# Fitting a minibinder around a histidine on an XRE family regulator

A histidine sits at the heart of this site on an XRE family transcriptional regulator, offering both a flat ring to lean against and nitrogens for hydrogen bonding. A glutamine shares its helix, and a glycine-rich loop follows. The binder facing it is a helical miniprotein of 78 residues. All structures and binding effects described here are computed predictions rather than measurements.

Target sequence: MRIRYTAPTPKDLRDLKERLDFSGKQMADLFGLASAQQWHKYCGGSEPREMSLPMLFLAGALLNRSFSVEEVFDWCRAVGAQIETSEPPATPVPDGEQQP

Starting binder: GPPTKKELLEQLASILARNPENDVFDEFIDKIYEIIYAIQDGKFDPAKANRILEDIAEYLRNAGEKEAYRVVRAAIAA

The predicted pose of the binder on its target:
């Protein structure tokens, strides 16, 4: 398969963060980046970085969850990758408060 | 020539990013970049930006972050 790809613009990425209502750190975690600043380097500044297709694909897969991302990570581990994942803990809900 | 406000803000973000485990610094980095984007987009509000930067500066001073504090003061003045 051959893929033709044009990266989202820095403004597209800033708009995505706004739509998700994520912090820069949450965006970094989604895109496999080390820090909020690394995320912002794709979003603007003096020399914006161009987002690679693998980065965007990872974020899409994590957000979409239409397939088992953990099964793909198991394949990556079988190749030799070391991948640790965690679900964010559920927000504690005090007994007696109504649930939505 | 002398560094612009935008360049000083990018420098400040880089200094804060040296501590990637610091959630407060990550929050500051987001605020700093929103100011940078406003400058780039021609939507810069100096009074709003400087209120944000003064709050960051106060925190950095109290935390003993001397290098970051010096840069944020320069960015406010720029």
């Amino acid at each position: 398969m051959r893929i033709r790809y044009t990266a989202p613009t820095p403004k597209d990425l800033r708009d995505l963060k706004e739509r998700l209502d994520f912090s820069g750190k949450q965006m970094a975690d989604l895109f496999g980046l080390a820090s909020a600043q690394q995320w912002h380097k794709y979003c603007g500044g003096s020399e914006p970085r161009e987002m690679s297709l693998p980065m965007l694909f990872l974020a899409g897969a994590l957000l979409n969850r239409s397939f088992s991302v953990e099964e793909v990570f198991d394949w990556c581990r079988a190749v030799g990758a070391q991948i640790e994942t965690s679900e964010p803990p559920a927000t504690p809900v005090p007994d007696g408060e109504q649930q939505p | 020539g002398p560094p612009t406000k935008k360049e000083l803000l990018e420098q400040l973000a880089s200094i804060l990013a040296r501590n990637p485990e610091n959630d407060v610094f990550d929050e500051f980095i987001d605020k700093i970049y929103e100011i940078i984007y406003a400058i780039q987009d021609g939507k810069f509000d100096p009074a709003k930006a400087n209120r944000i930067l003064e709050d960051i500066a106060e925190y950095l001073r109290n935390a003993g972050e001397k290098e970051a504090y010096r840069v944020v003061r320069a960015a406010i003045a720029a």

At the start, the binder's second helix surrounds target His40 with Asp30, Tyr33 and Tyr37, while its first helix reaches target Gln37 and Ser46. Each variant is made from the current lead, the best design so far, and compared with it.

## The face around target Gln37 and His40

The first variant changes binder serine 14 to phenylalanine and isoleucine 36 to glutamate. Ser14, on the first helix, hydrogen-bonds to target Gln37, and Ile36, on the second, grazes target Gly45. The pair is predicted to be deleterious. Phe14 only brushes Gln37, Glu36 finds no lasting partner, and binder Glu10 loses its hydrogen bonds to target Ser46. The binder may sit differently against the loop, though either replacement could be responsible.

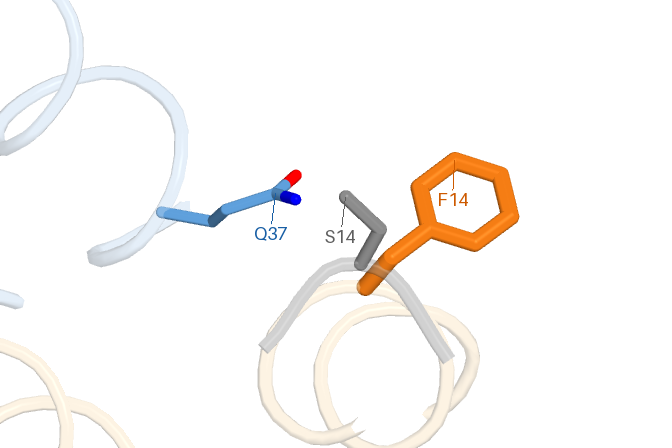
Serine 14 to phenylalanine beside target Gln37, with the old side chain gray, the new one orange and the target blue. Dashes in these pictures mark polar contacts in a single prediction; the text goes by what most predictions agree on, which may be fewer bonds.

On the second helix, tyrosine 33 to glutamine comes with tyrosine 37 to glutamate. Both binder rings rest on target His40, and Tyr37 also hydrogen-bonds to it and lies against target Arg14 and Cys43. This variant is expected to be a much weaker binder. It cannot be placed reliably on the target, plausibly because flexible polar chains are poor substitutes for broad aromatic surfaces.

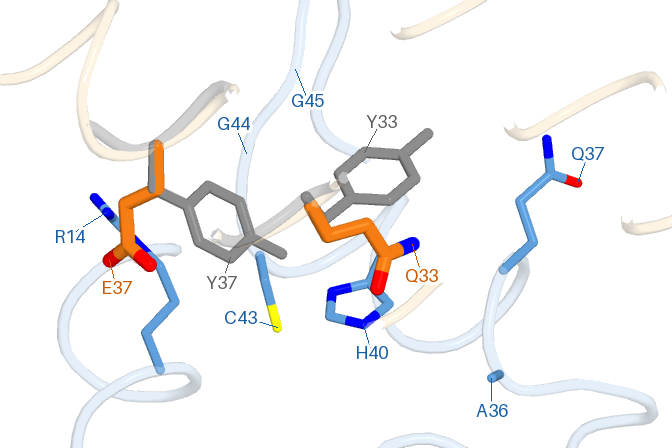
Tyrosine 33 to glutamine and tyrosine 37 to glutamate, overlaid on the earlier pose near target Arg14, His40 and Cys43.

Binder alanine 13 to glutamine lengthens a first-helix residue that just reaches target Gln37. The replacement is predicted to be strongly deleterious, so the starting design remains the current lead. No dependable binding arrangement emerges, which suggests there is little room here beyond a methyl group.

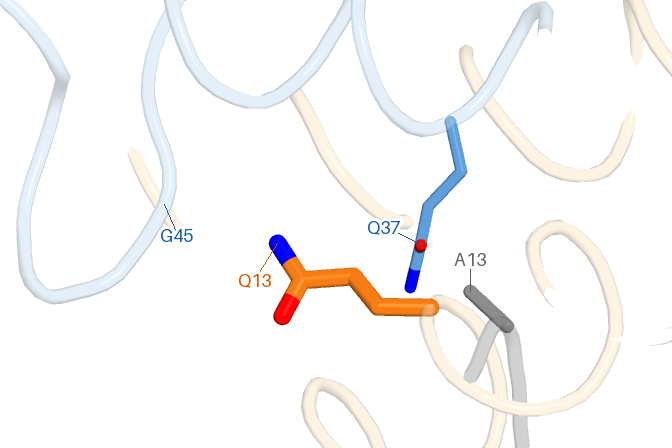
Alanine 13 to glutamine, overlaid on the earlier pose near target Gln37 and Gly45.

Next, binder serine 14 to glycine removes the hydroxyl that bonds to target Gln37, while tyrosine 33 to tryptophan enlarges the ring on target His40. The combination is predicted to be beneficial and becomes the current lead. Gly14 makes little contact, but Trp33 hydrogen-bonds to Gln37 and spreads across target Gln37, His40 and Gly45. An indole, with its wide face and NH donor, seems well suited to this patch, although this variant alone cannot divide the credit.

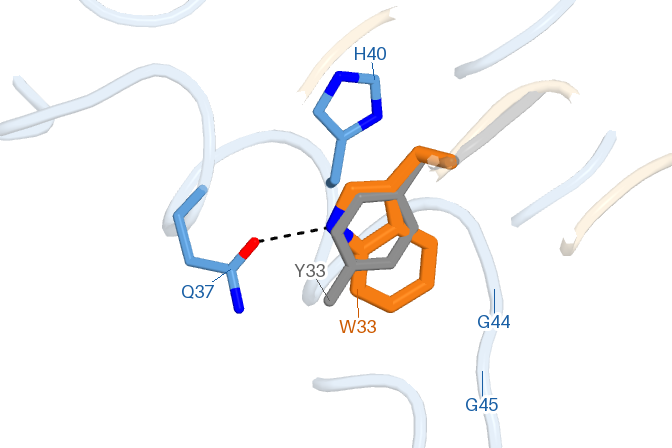
Tyrosine 33 to tryptophan among target Gln37, His40, Gly44 and Gly45.

## Between target Gly24 and His40

Binder aspartate 30 to threonine alters a second-helix residue that hydrogen-bonds to both the backbone of target Gly24 and target His40. A much weaker binder is expected, and no convincing complex forms in the model. Threonine's lone hydroxyl probably cannot span the partners that a carboxylate links.

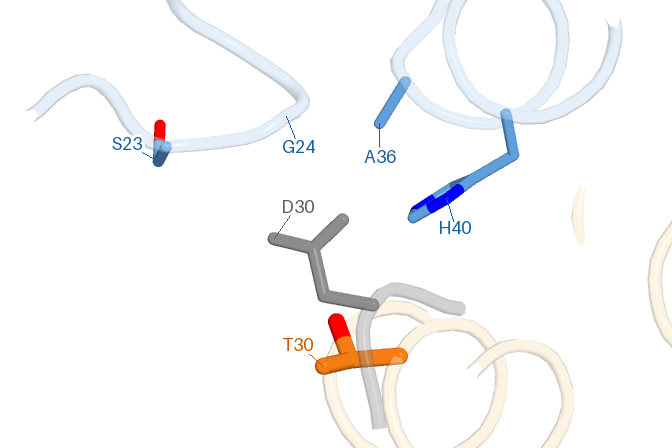
Aspartate 30 to threonine near target Ser23, Gly24, Ala36 and His40.

Another variant pairs binder aspartate 30 to methionine with aspartate 26 to alanine. Asp26, a turn before the bridging Asp30, lightly touches target Lys25 and Ala36. Together they are predicted to be strongly deleterious, and both aspartates stay. The binder's placement becomes uncertain. Methionine's inability to reproduce the bridge is a likely cause, though Ala26 may contribute.

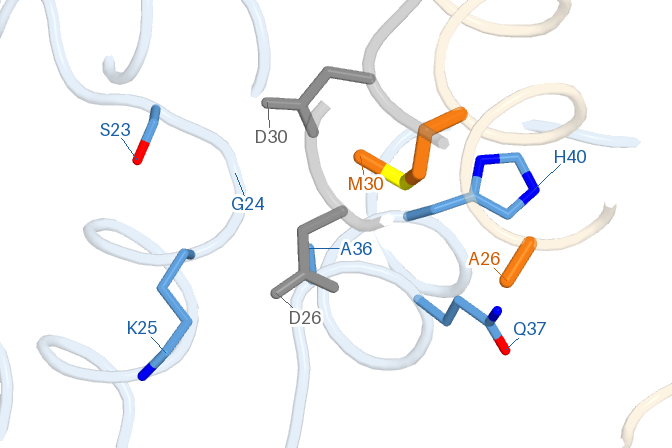
Aspartate 30 to methionine and aspartate 26 to alanine near target Gly24, Lys25, Ala36 and His40.

## The edges at target Ser46 and Lys25

Early in the first helix, binder lysine 6 to isoleucine replaces a side chain that skims target Gly45 and Ser46. This is expected to give a stronger binder, and it is carried forward. Ile6 merely brushes Ser46, so the contacts do not explain the gain.

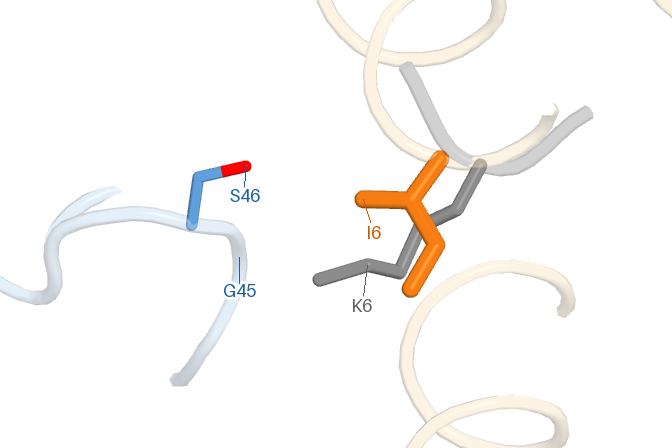
Lysine 6 to isoleucine beside target Gly45 and Ser46.

Glutamate 10 to asparagine and aspartate 26 to asparagine each turn a binder acid into an amide. Glu10 lies against target Gly45 and Ser46, hydrogen-bonding to the serine's backbone and side chain, while Asp26 grazes target Lys25. The pair is predicted to be beneficial, and both join the current lead. Asn10 trades the loop for target Gln37, bonding through its own backbone and side chain, and Asn26 settles against Lys25. Elsewhere, binder Glu21 gains a salt bridge to Lys25, and Trp33 extends onto target Gly44. These contacts apparently outweigh those lost at Ser46, but neither replacement is tested alone.

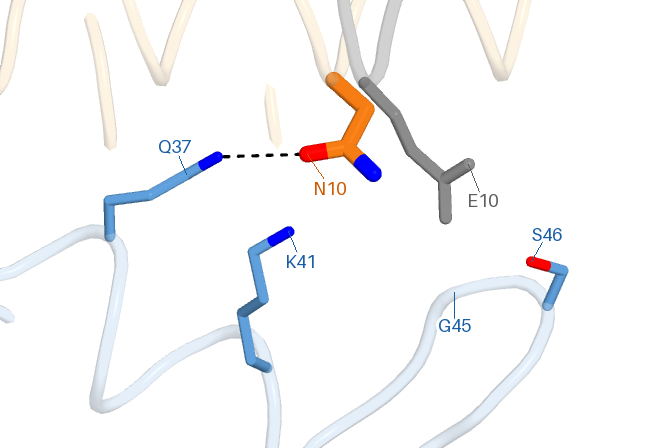
Glutamate 10 to asparagine among target Gln37, Lys41, Gly45 and Ser46.

## Along the second helix and the loop before it

Binder asparagine 10 to arginine is combined with tyrosine 37 to leucine. Asn10 bonds to target Gln37, while Tyr37 covers target Arg14, His40, Cys43 and Gly44 and hydrogen-bonds to the histidine. The result is expected to be a far weaker binder, with no trustworthy placement. Leucine lacks the ring and hydroxyl, and arginine may be too long to stand in for asparagine.

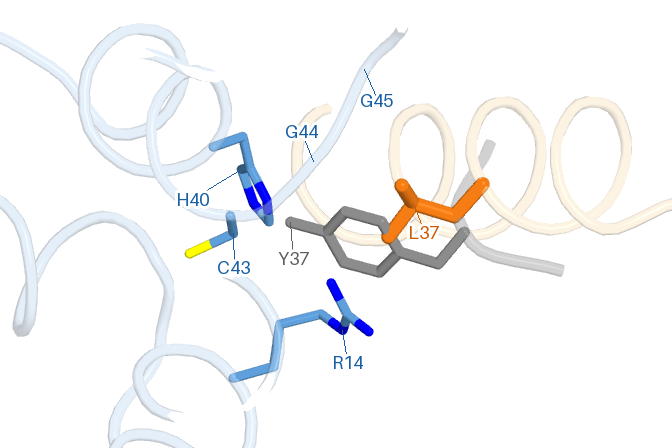
Tyrosine 37 to leucine near target Arg14, His40, Cys43 and Gly44.

Glutamate 21 to glutamine changes the binder loop residue paired with target Lys25, and isoleucine 29 to arginine changes the one resting on target Ala36. This variant is predicted to be highly deleterious. Its bound position is unresolved, perhaps because it both gives up a salt bridge and brings a long, charged chain to a small nonpolar contact.

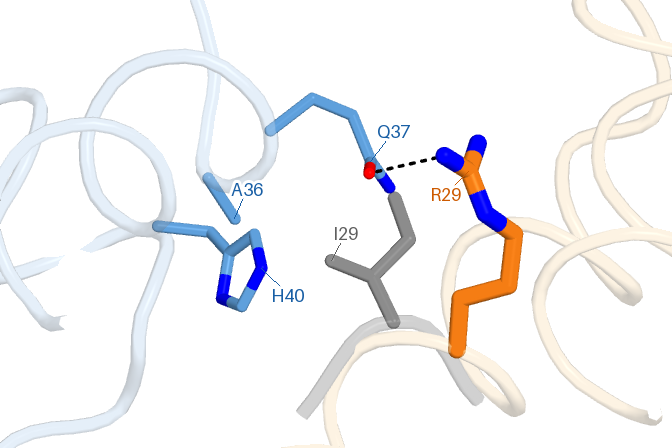
Isoleucine 29 to arginine near target Ala36, Gln37 and His40.

Binder glutamate 21 to methionine, together with aspartate 30 to glycine, replaces the partner of target Lys25 and the link between target Gly24 and His40. A weaker binder is expected, and the current lead is unchanged. Met21 only grazes Lys25 and Gly30 hardly reaches His40, so the missing salt bridge and hydrogen bonds probably explain the decline. It is milder than with threonine or methionine at position 30, possibly because glycine leaves no ill-fitting side chain to accommodate.

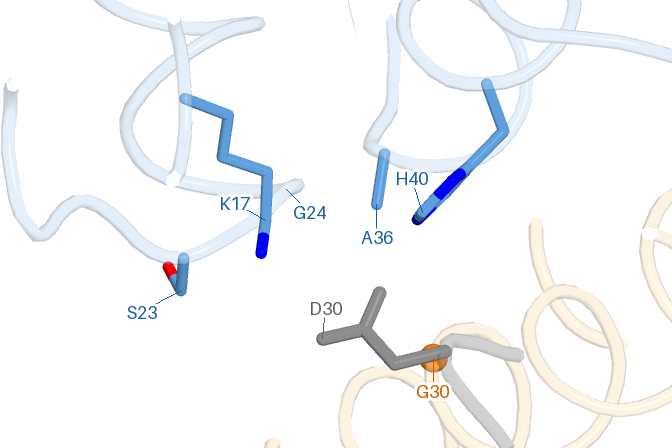
Aspartate 30 to glycine near target Ser23, Gly24 and His40.

## The patch from target Gln37 to Gly45

Binder tryptophan 33 to tyrosine arrives with asparagine 50 to threonine. Trp33 hydrogen-bonds to target Gln37 and covers it along with His40, Gly44 and Gly45, whereas Asn50, on the third helix, has no persistent target contact. The pair is predicted to be deleterious. Tyr33 still engages Gln37 and His40 but leaves the glycines. Binder Ala13 now leans on Gln37, while Ala17 loses its packing there and Asn10 its side-chain hydrogen bond. The smaller ring is the likelier cause.

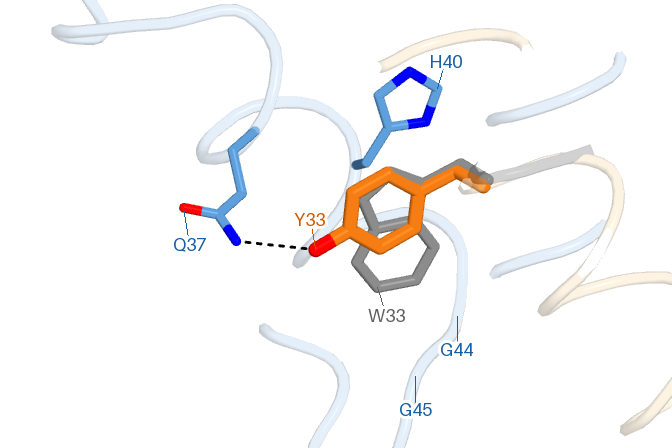
Tryptophan 33 to tyrosine among target Gln37, His40, Gly44 and Gly45.

Binder tryptophan 33 to serine takes the ring off that same patch, while glycine 14 to lysine adds a long chain at a glancing contact with target Gln37. The expected result is a much weaker binder. Ser33 rests only on target His40, Lys14 adds no firm contact, and binder Asn10 loses its hydrogen bonds to Gln37. New packing between binder Ile29 and Gln37 seems too little to make up for the lost aromatic surface.

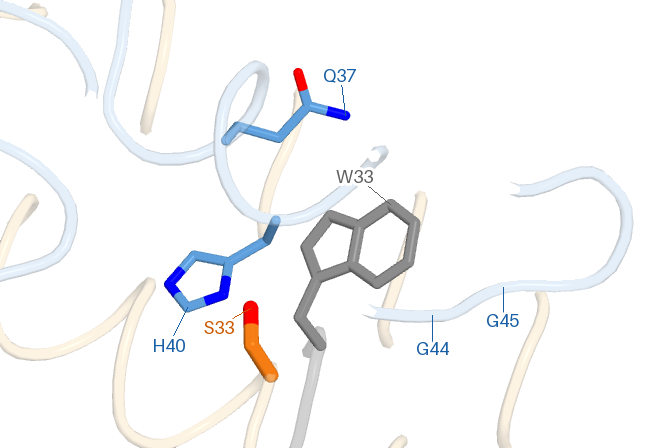
Tryptophan 33 to serine among target Gln37, His40, Gly44 and Gly45.

Binder tryptophan 33 to tyrosine is also paired with lysine 48 to glutamate, reversing a third-helix charge that has no regular target partner. This combination is predicted to be deleterious. Glu48 stays unengaged, Tyr33 again leaves the glycines, and the contacts around target Gln37 shift as they did with the earlier tyrosine variant. Binder Glu34 also comes close to target Glu18, a possible source of repulsion.

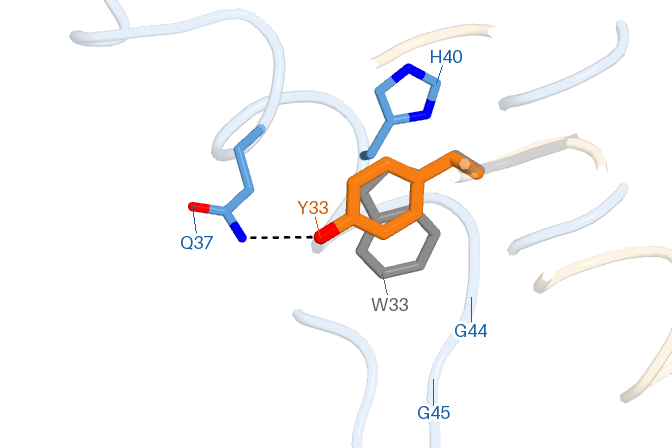
Tryptophan 33 to tyrosine beside target Gln37, His40, Gly44 and Gly45.

Made alone, binder tryptophan 33 to tyrosine isolates the ring that spans target Gln37, His40 and the glycines. The variant is expected to be a weaker binder. The same contacts disappear, binder Tyr37 slips off target Gly44, and binder Glu34 again approaches target Glu18. This replacement is therefore enough to cause a predicted loss, likely because the indole both reaches the loop and helps seat neighboring residues.

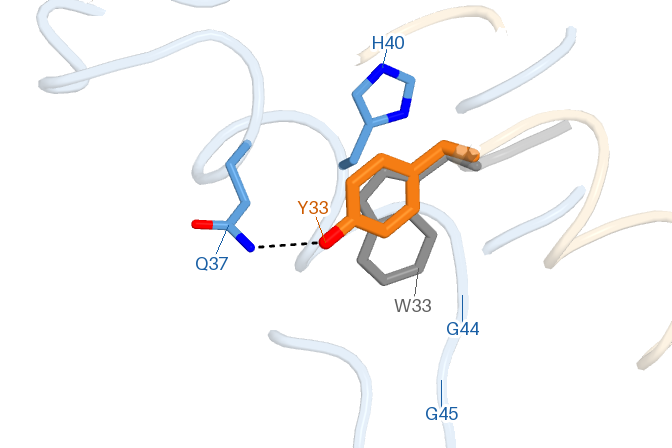
Tryptophan 33 to tyrosine, with target Gln37, His40, Gly44 and Gly45.

Binder glycine 14 to serine and tryptophan 33 to tyrosine restore the starting residues at the light Gln37 contact and the broad patch beside it. The pair is predicted to be deleterious, leaving Gly14 and Trp33 in place. Ser14 regains its hydrogen bond to target Gln37, but that apparently cannot offset the reduced packing on the glycines and the loosened hold of binder Asn10 and Ala17.

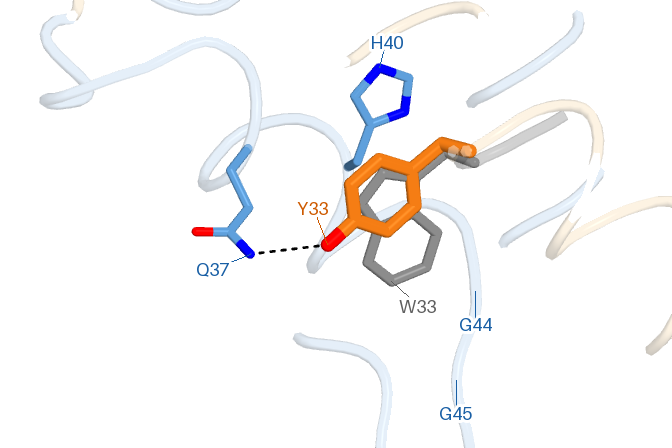
Tryptophan 33 to tyrosine near target Gln37, His40, Gly44 and Gly45.

## The whole interface

The best design overall carries lysine 6 to isoleucine, glutamate 10 to asparagine, serine 14 to glycine, aspartate 26 to asparagine and tyrosine 33 to tryptophan. It is expected to be a much stronger binder than the start, and its interface is modelled with confidence.

Final binder: GPPTKIELLNQLAGILARNPENDVFNEFIDKIWEIIYAIQDGKFDPAKANRILEDIAEYLRNAGEKEAYRVVRAAIAA

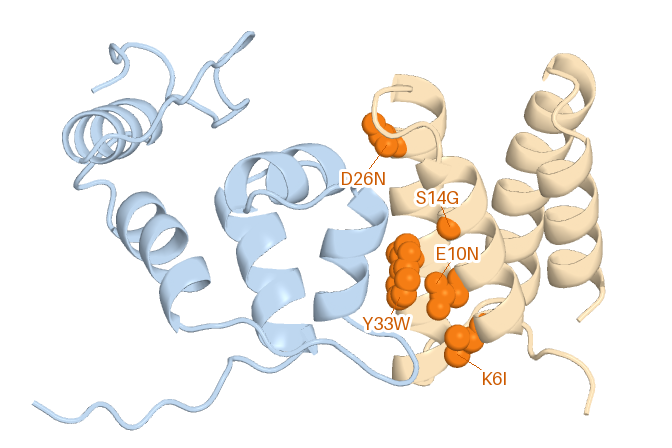
The final complex, with the target pale blue, the binder pale orange and side chains that differ from the start as orange spheres.

The predictions favor a binder whose second helix surrounds target His40 with an aspartate at position 30 bridging to target Gly24, a tryptophan at 33 reaching from target Gln37 to the glycine loop, and a tyrosine at 37. Support is most direct for positions 30 and 33, since Tyr37 is only ever replaced alongside another residue. On the first helix, they favor Asn10 for hydrogen bonding to Gln37, with small residues nearby at 13, 14 and 17.

Around that core, the preferred model sets binder Glu21 and Asn26 against target Lys25 and nonpolar Ile29 against target Ala36, while Ile6 helps for reasons that remain unclear. Binder Pro20, Gln40 and Asp41 meet target Ser35, Gly45 and Arg14 respectively, though, like Ala17, they are never varied. The predictions argue against shrinking the aromatic rings, removing the carboxylate at 30 or lengthening the side chain at 13. More tentatively, they disfavor long, positively charged side chains at 10, 14 and 29.